The target is an Ig-like domain-containing protein from Nocardia, and the sequence shown may be just one domain of it. The binding site combines strands with the loops beside them, offering a mix of hydrophobic, polar and charged side chains.

Target sequence: MRIGYIASACLLLAATSVGQALCSGSAAAATPSNCTSSLVGRGAMAYCADSNGGSYRATAICVSFDGTQQIPRSAPNWVYDGSSLVTCPEFTVETTAGIETRDY

The binder is a 116-residue nanobody (VHH), starting from: QVQLVESGGGLVRTGGSLRLSCAASGSISSMNIRKWYRQAPGLQREWIATIFINGFVAYASSVEGRFTGSRENEETVYLYLNNLEPEDTAVYYCEVLLVDLDEYYWGQGTQVTVSS

Backbone model:
Amino acid sequence: MRIGYIASACLLLAATSVGQALCSGSAAAATPSNCTSSLVGRGAMAYCADSNGGSYRATAICVSFDGTQQIPRSAPNWVYDGSSLVTCPEFTVETTAGIETRDY
Amino acid sequence: QVQLVESGGGLVRTGGSLRLSCAASGSISSMNIRKWYRQAPGLQREWIATIFINGFVAYASSVEGRFTGSRENEETVYLYLNNLEPEDTAVYYCEVLLVDLDEYYWGQGTQVTVSS
Repeated sequence: MRIGYIASACLLLAATSVGQALCSGSAAAATPSNCTSSLVGRGAMAYCADSNGGSYRATAICVSFDGTQQIPRSAPNWVYDGSSLVTCPEFTVETTAGIETRDY
Repeated sequence: QVQLVESGGGLVRTGGSLRLSCAASGSISSMNIRKWYRQAPGLQREWIATIFINGFVAYASSVEGRFTGSRENEETVYLYLNNLEPEDTAVYYCEVLLVDLDEYYWGQGTQVTVSS
């Protein structure tokens, strides 16, 4: 299990034994980092080198052939490692590739 | 088959402008969409703009307001690069999608270098 911690926002100043655990719990599962995305095939790919206990998925803006309709798409599953892929539907063209991240 | 040739790259100073061209030859149809990408050394290829069949253009946020795409006709599109910065230094590629044939073709790219 890879757990990437942002340095806890909870410093020792005025900290009690109870408060420390709650701050660490939040920081224990952080958003993925070192993320990239690109257009691949008929869609987009996303990859994060460090999940940090969180997850990510690819996104794309899929646009009709005449440019008048935009359909945002996200990969159906969240991943904790490896590549995430999303495909644009028929009669659209992939444009903006992106990444959604979350800390769980 | 379709061949694409990008041209118009070169060396410019910060704040300068260039016009890139993407000319297609061969079995081109009116049902074609053009995309502009760029790739700097050591970085992943970055999508810049898509020029749709009717000439509408979608832009990446990194270049919106500075770059302008346009379609001259079925064969030729342009990318106007304004207010260039050193970070815009890259090889710029054109891609065509023939939506009626589901075929993609790429050019060999044109170098843009922006000096301080």

Residues are numbered sequentially along each chain, not by an antibody scheme. Every structure and every effect on binding described here is computed, not measured. Each candidate mutates the current lead, the best design so far, which at first is the starting nanobody.

## Candidate 1: F52→Y

In the binder's CDR2, F52 rests against target V63, F65, D66, G67 and V93. The mutation adds a hydroxyl to its ring.

Predicted affinity decreases, and the starting design stays. The model cannot place this variant reliably, so there are no new contacts to read. A polar tip may suit this partly hydrophobic patch poorly.

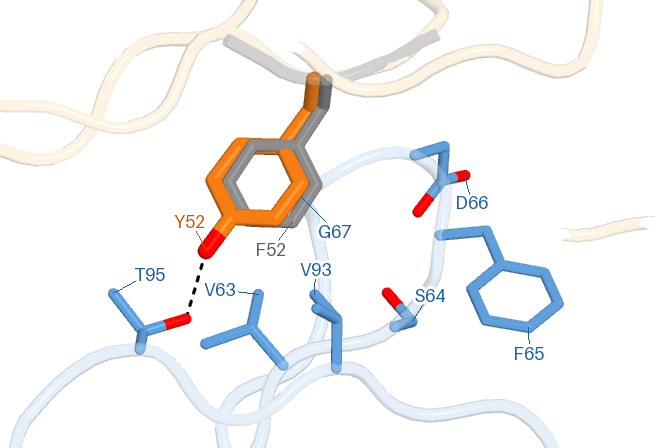
F52→Y beside target V63, F65 and V93, with the old side chain gray, the new one orange and target residues blue. Each close-up shows one of several predicted models, with close polar atoms joined by dashes; the text goes by what most predictions agree on, which may be fewer bonds.

## Candidate 2: F56→R/D102→Y

Binder F56, in CDR2, lies against target G67, while D102, in CDR3, forms a salt bridge with target R42.

Predicted affinity increases, and both mutations enter the current lead. R56 keeps the G67 contact and adds a hydrogen bond to its backbone. Y102 gives up the salt bridge but packs against target R42 and F65 and hydrogen-bonds to the F91 backbone. Binder I53 also reaches target D66. Broader packing and backbone bonds plausibly outweigh the lost charge pair, though neither mutation can be credited alone.

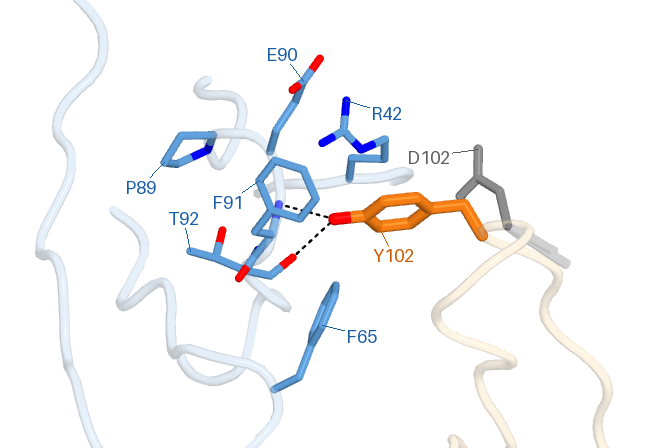
D102→Y with target R42, F65 and F91.

## Candidate 3: F52→L/I53→L/L97→S

Binder F52 covers the target patch from V63 to T95. Its neighbor I53 touches target F65 and D66, with a backbone-to-backbone hydrogen bond to F65, and L97 in CDR3 meets target V93.

Predicted affinity falls steeply, and no dependable binding arrangement emerges. Removing the ring at 52 and the hydrophobic side chain at 97 probably strips too much cover from target V93 and its surroundings.

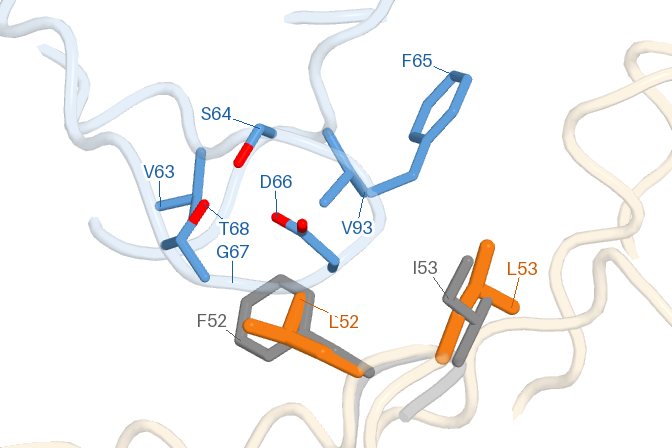
F52→L and I53→L, overlaid on the earlier complex, near target F65, D66 and V93.

## Candidate 4: R56→E/V99→P/Y102→R

Binder R56 bonds to the target's G67 backbone, V99 in CDR3 touches target F65, and Y102 contacts target R42, F65 and F91.

The result is a large decrease in predicted affinity. E56 only grazes target D66, whose charge it shares. P99 still meets F65, and R102 trades the tyrosine's contacts for a salt bridge with target E90. Binder M31 and L97 pick up contacts while I53 loses target D66. The new charge pair seems a poor exchange, and proline may also constrain CDR3.

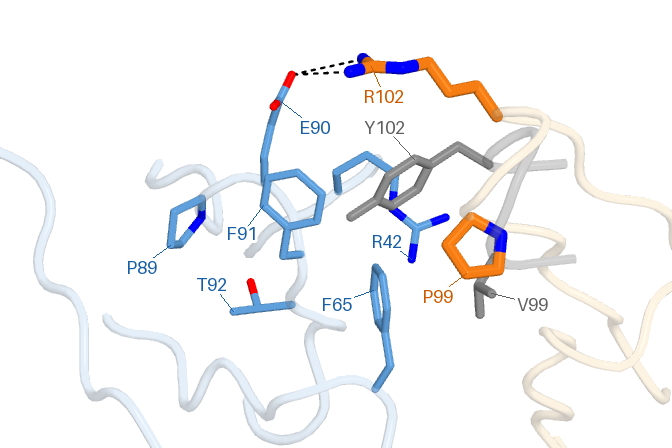
Y102→R and V99→P with target R42, F65 and E90.

## Candidate 5: R56→Y/Y104→R

Binder R56 both packs against and bonds to target G67. Y104, in CDR3, hydrogen-bonds to target E94.

Predicted affinity decreases. Y56 retains the packing without the hydrogen bond, and R104 forms a salt bridge with E94. An exposed charge pair must compete with water, which may explain why this one does not rescue the combination.

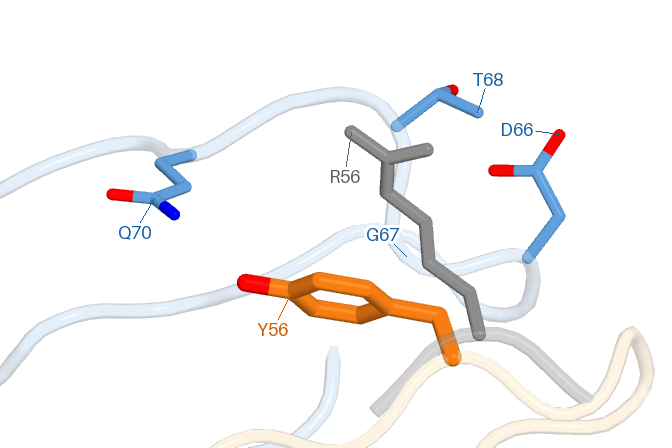
R56→Y beside target D66, G67 and T68.

## Candidate 6: T50→Y/R56→N/V99→W

Binder T50, in CDR2, sits against target T95, R56 against target G67, and V99 against target F65.

This combination sharply lowers predicted affinity, and the model finds no convincing placement. Two small side chains become large aromatics, so crowding is a reasonable but unconfirmed explanation.

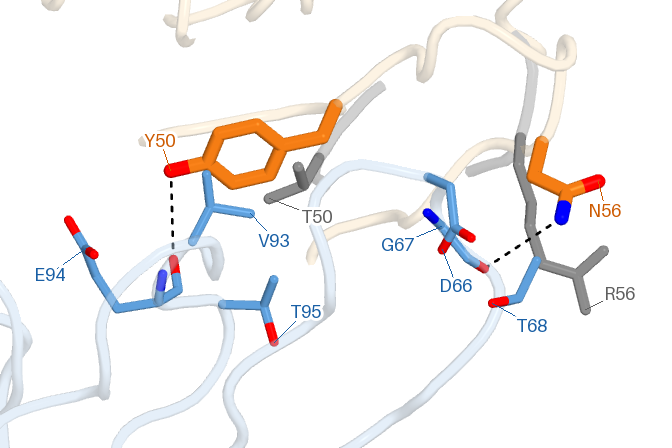
R56→N and T50→Y near target G67, E94 and T95.

## Candidate 7: T50→N/R56→H/Y102→A

The outgoing binder residues are T50 at target T95, R56 at target G67, and Y102 at target R42, F65 and F91.

Predicted affinity is essentially unchanged, and the current lead stays. N50 hydrogen-bonds to target T95 and the E94 backbone, H56 reproduces the arginine's contacts, and A102 makes no lasting contact. Gains at 50 may offset losses at 102, or the tyrosine may contribute less than its contacts suggest.

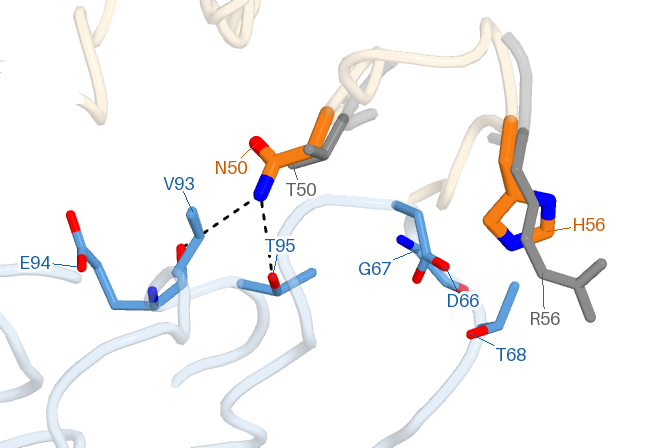
R56→H and T50→N with target G67, E94 and T95.

## Candidate 8: R56→Q/V99→P

Binder R56 holds the target's G67 backbone, and V99 leans on target F65.

A large drop in predicted affinity follows. Q56 merely brushes target D66, G67 and T68. P99 keeps its contact, but binder F52 loses target V93, I53 loses D66, and Y102 loses its bond to F91. Candidate 4 also paired this proline with a weakened contact at 56, so the two possible causes remain entangled.

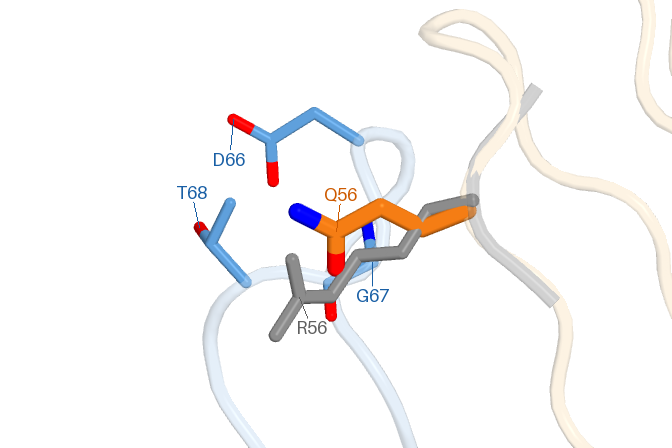
R56→Q beside target D66, G67 and T68.

## Candidate 9: F52→Y

This mutation now enters a binder carrying R56 and Y102, where F52 touches target V63, F65, D66, G67, V93 and T95.

Predicted affinity decreases. Y52 keeps all those partners and binder Y102 gains a hydrogen bond to target R42, but framework W47 loses target L39 and T95. The hydroxyl may nudge the binder enough to loosen packing elsewhere.

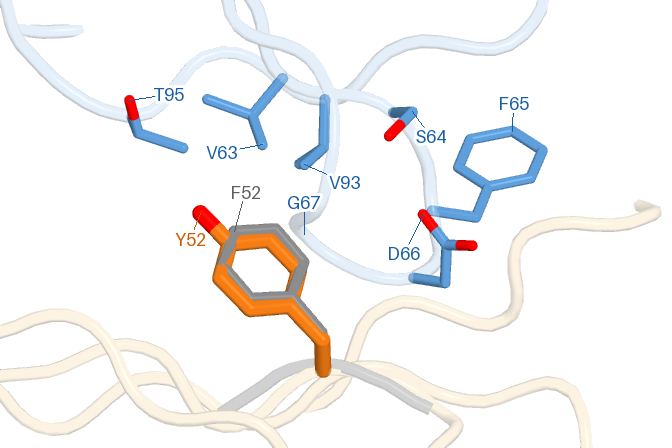
F52→Y with target V63, F65, V93 and T95.

## Candidate 10: K35→F

Binder K35, in CDR1, makes a salt bridge with target E94 and a hydrogen bond to its backbone.

With this single mutation, predicted affinity goes down. F35 packs against target V93, while binder L97 loses V93 and Y102 loses target F65. The ring cannot replace the lysine's polar bonds and appears to displace packing that already existed.

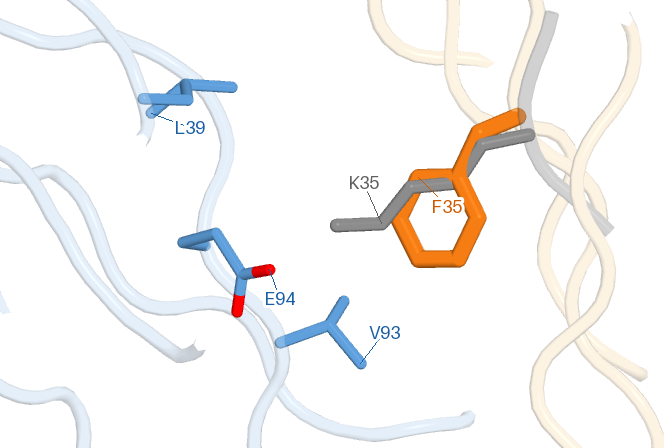
K35→F near target L39, V93 and E94.

## Candidate 11: I33→M/R56→Q

Binder I33, in CDR1, bridges target F65 and V93, while R56 engages target G67.

Predicted affinity decreases greatly, and the modelled complex is too uncertain to interpret. Flexible methionine may fill the space less well than branched isoleucine, but Q56 also appeared in candidate 8 and could be responsible.

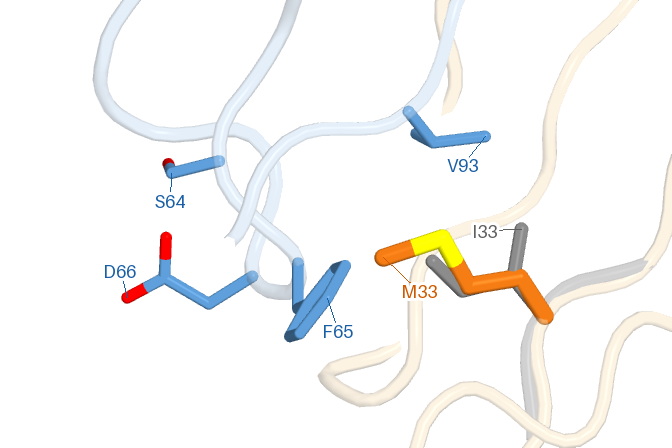
I33→M, overlaid on the earlier complex, near target F65 and V93.

## Candidate 12: N54→F/L97→F/E103→Q

Binder N54, in CDR2, touches target D66 and bonds to its backbone. L97 meets target V93, and E103, in CDR3, has no persistent partner.

Predicted affinity increases, and all three mutations carry forward into the current lead. F54 packs against D66 without the hydrogen bond, F97 spans both target F65 and V93, and Q103 remains unengaged. Fuller hydrophobic cover is a plausible reason, and removing a negative charge may help against this acidic site, but the effects are not separated.

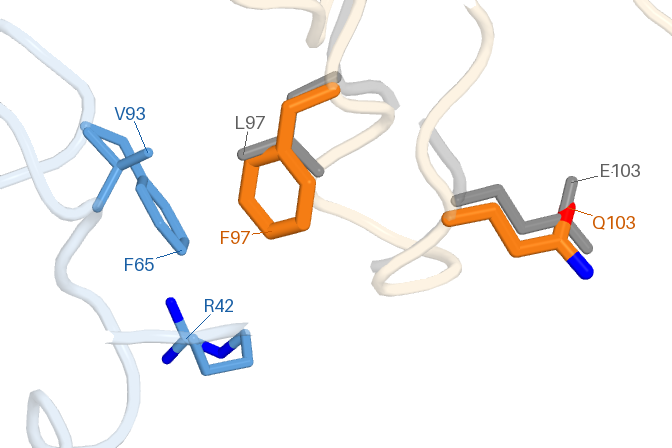
L97→F and E103→Q with target R42, F65 and V93.

## Candidate 13: T50→L

Binder T50 packs against target T95. Leucine is larger and wholly nonpolar.

The model predicts a large loss of affinity. L50 still touches T95, and binder W47 gains a bond to that residue's backbone. However, framework Y37 and W47 both lose target L39, and Q44 loses a hydrogen bond to target S38. Leucine probably wedges the framework away, without the compensating hydrogen bonds that asparagine made here.

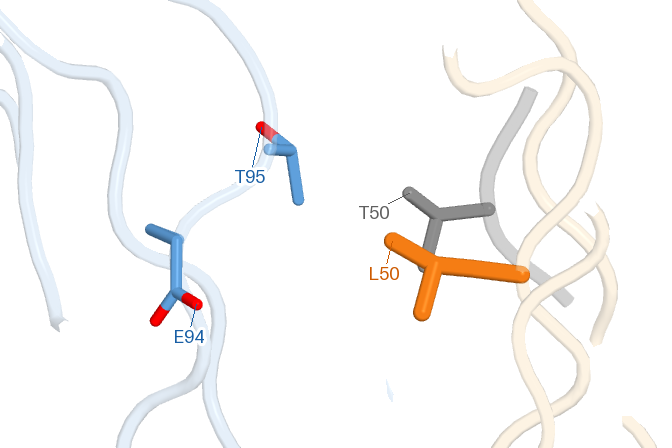
T50→L beside target E94 and T95.

## Candidate 14: I53→N

Binder I53 packs against target F65 and D66, and its backbone bonds to that of F65.

Predicted affinity drops sharply. N53 hardly reaches F65, and the backbone bond disappears. Binder Q44 also loses target S38, and F97 loses target V93. The hydrophobic side chain likely holds CDR2 where the two backbones can pair.

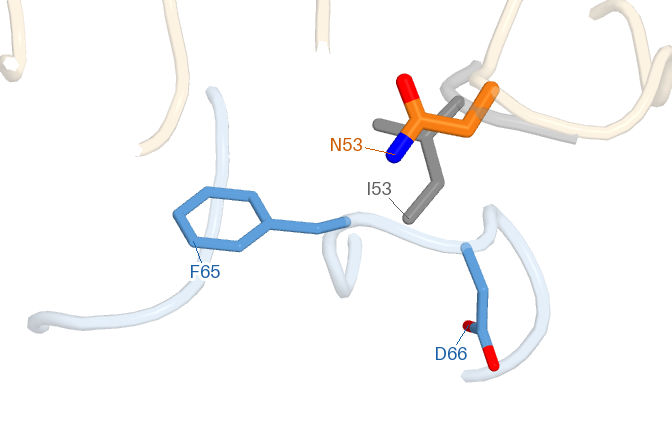
I53→N beside target F65 and D66.

## Candidate 15: I33→F/K35→R/F52→S

Binder I33 contacts target F65 and V93, K35 pairs with target E94, and F52 covers the adjoining patch.

Predicted affinity is much lower, and the binder shifts on the target. S52 only skims target T95, F33 moves onto V63, V93 and T95, and R35 preserves the E94 bonds. Binder W47 and T50 find new contacts, while Y37 loses target L39. The binder seems to resettle around the gap left at 52, with neither 33 nor 52 now covering F65.

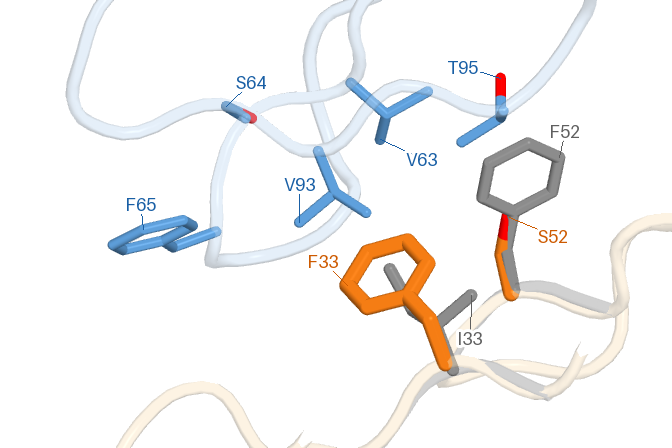
F52→S and I33→F near target V63, F65 and V93, with the old binder overlaid on the new arrangement.

## Candidate 16: T50→A

Binder T50 rests on target T95. Alanine trims it to a methyl group.

Predicted affinity increases, and A50 joins the current lead. It scarcely touches T95. Binder R56 gains target T68, although F52 loses T95 and Q44 loses its bond to target S38. The contacts alone do not explain the gain, but together with the leucine result it suggests that space here is tight.

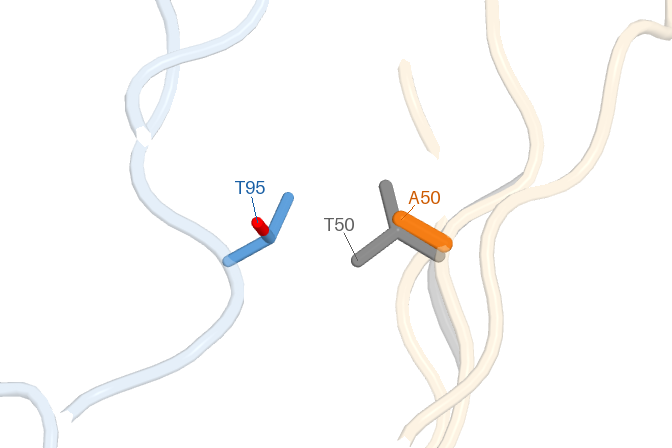
T50→A beside target T95.

## Candidate 17: F52→Y

With alanine at 50, binder F52 contacts target V63, F65, D66, G67 and V93.

Predicted affinity decreases. Y52 keeps those contacts and hydrogen-bonds to target T95, and binder R56 regains a bond to the target's G67 backbone. Yet binder W47 loses target T96 and Y102 loses F65. Even with a partner, the hydroxyl apparently disturbs the surrounding fit more than it helps.

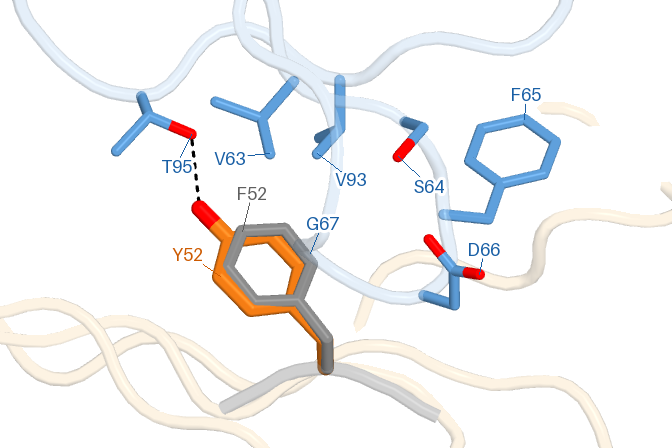
F52→Y with target F65, V93 and T95.

## Candidate 18: I33→L/F97→K/Y102→V

Binder I33 and F97 each touch target F65 and V93, and Y102 contacts target R42, F65 and F91.

The decrease in predicted affinity is large. L33 retains only V93, K97 brings a positive charge close to target R42, and V102 has no stable contact. Binder Y104 also loses its bond to target E94. Uncovering F65 while adding charge repulsion is the likely cause.

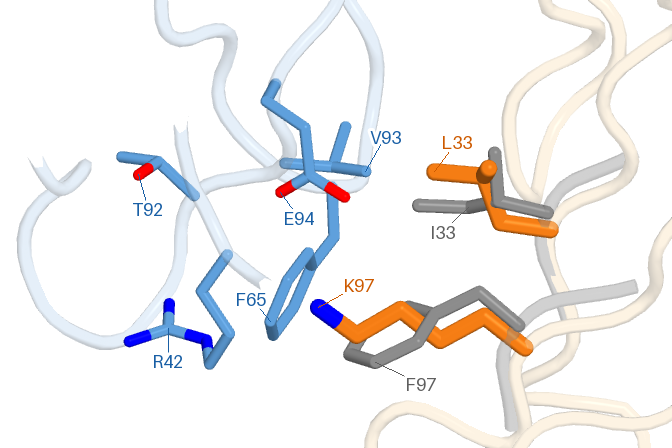
F97→K and I33→L near target R42, F65 and V93.

## What this target wants

The best design is candidate 16, which carries T50→A/N54→F/F56→R/L97→F/D102→Y/E103→Q. Its predicted affinity is far above that of the start, and its interface is modelled with confidence.

Final sequence: QVQLVESGGGLVRTGGSLRLSCAASGSISSMNIRKWYRQAPGLQREWIAAIFIFGRVAYASSVEGRFTGSRENEETVYLYLNNLEPEDTAVYYCEVFLVDLYQYYWGQGTQVTVSS

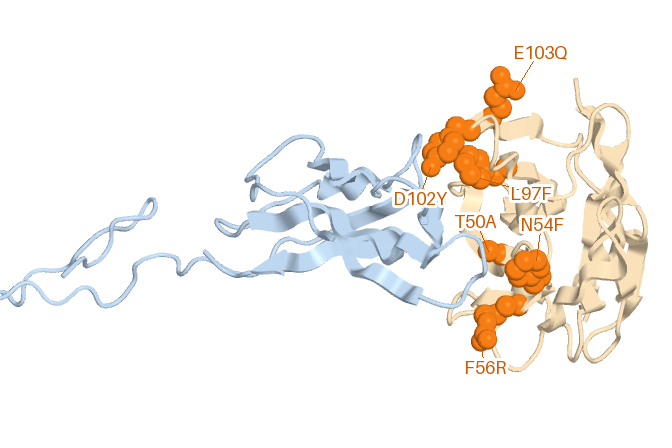
The whole final complex, with the target pale blue, the binder pale orange and side chains that differ from the start as orange spheres.

The predictions favor close hydrophobic cover of target F65 and V93, supplied by binder I33, F52, I53, F97 and V99. Single mutations give the firmest lessons: phenylalanine is preferred to tyrosine at 52 in every background tried, isoleucine to asparagine at 53, and alanine to threonine or leucine at 50. Framework Y37 and W47 should stay against target L39.

Around that core, the predictions favor lysine at binder 35 to pair with target E94, which Y104 also hydrogen-bonds. They support F54 and R56 along the target's D66–T68 loop and Y102 beside target R42, F65 and F91, though these arrived in combinations and a variant with H56 and A102 holds level.

The modelled results argue against nonpolar bulk at binder 50 and polar side chains at 52 or 53. With less certainty, they also disfavor proline at 99, glutamate or glutamine at 56, and positive charge at 97 near target R42. An added salt bridge or hydrogen bond is no guarantee of higher predicted affinity when the packing around it loosens.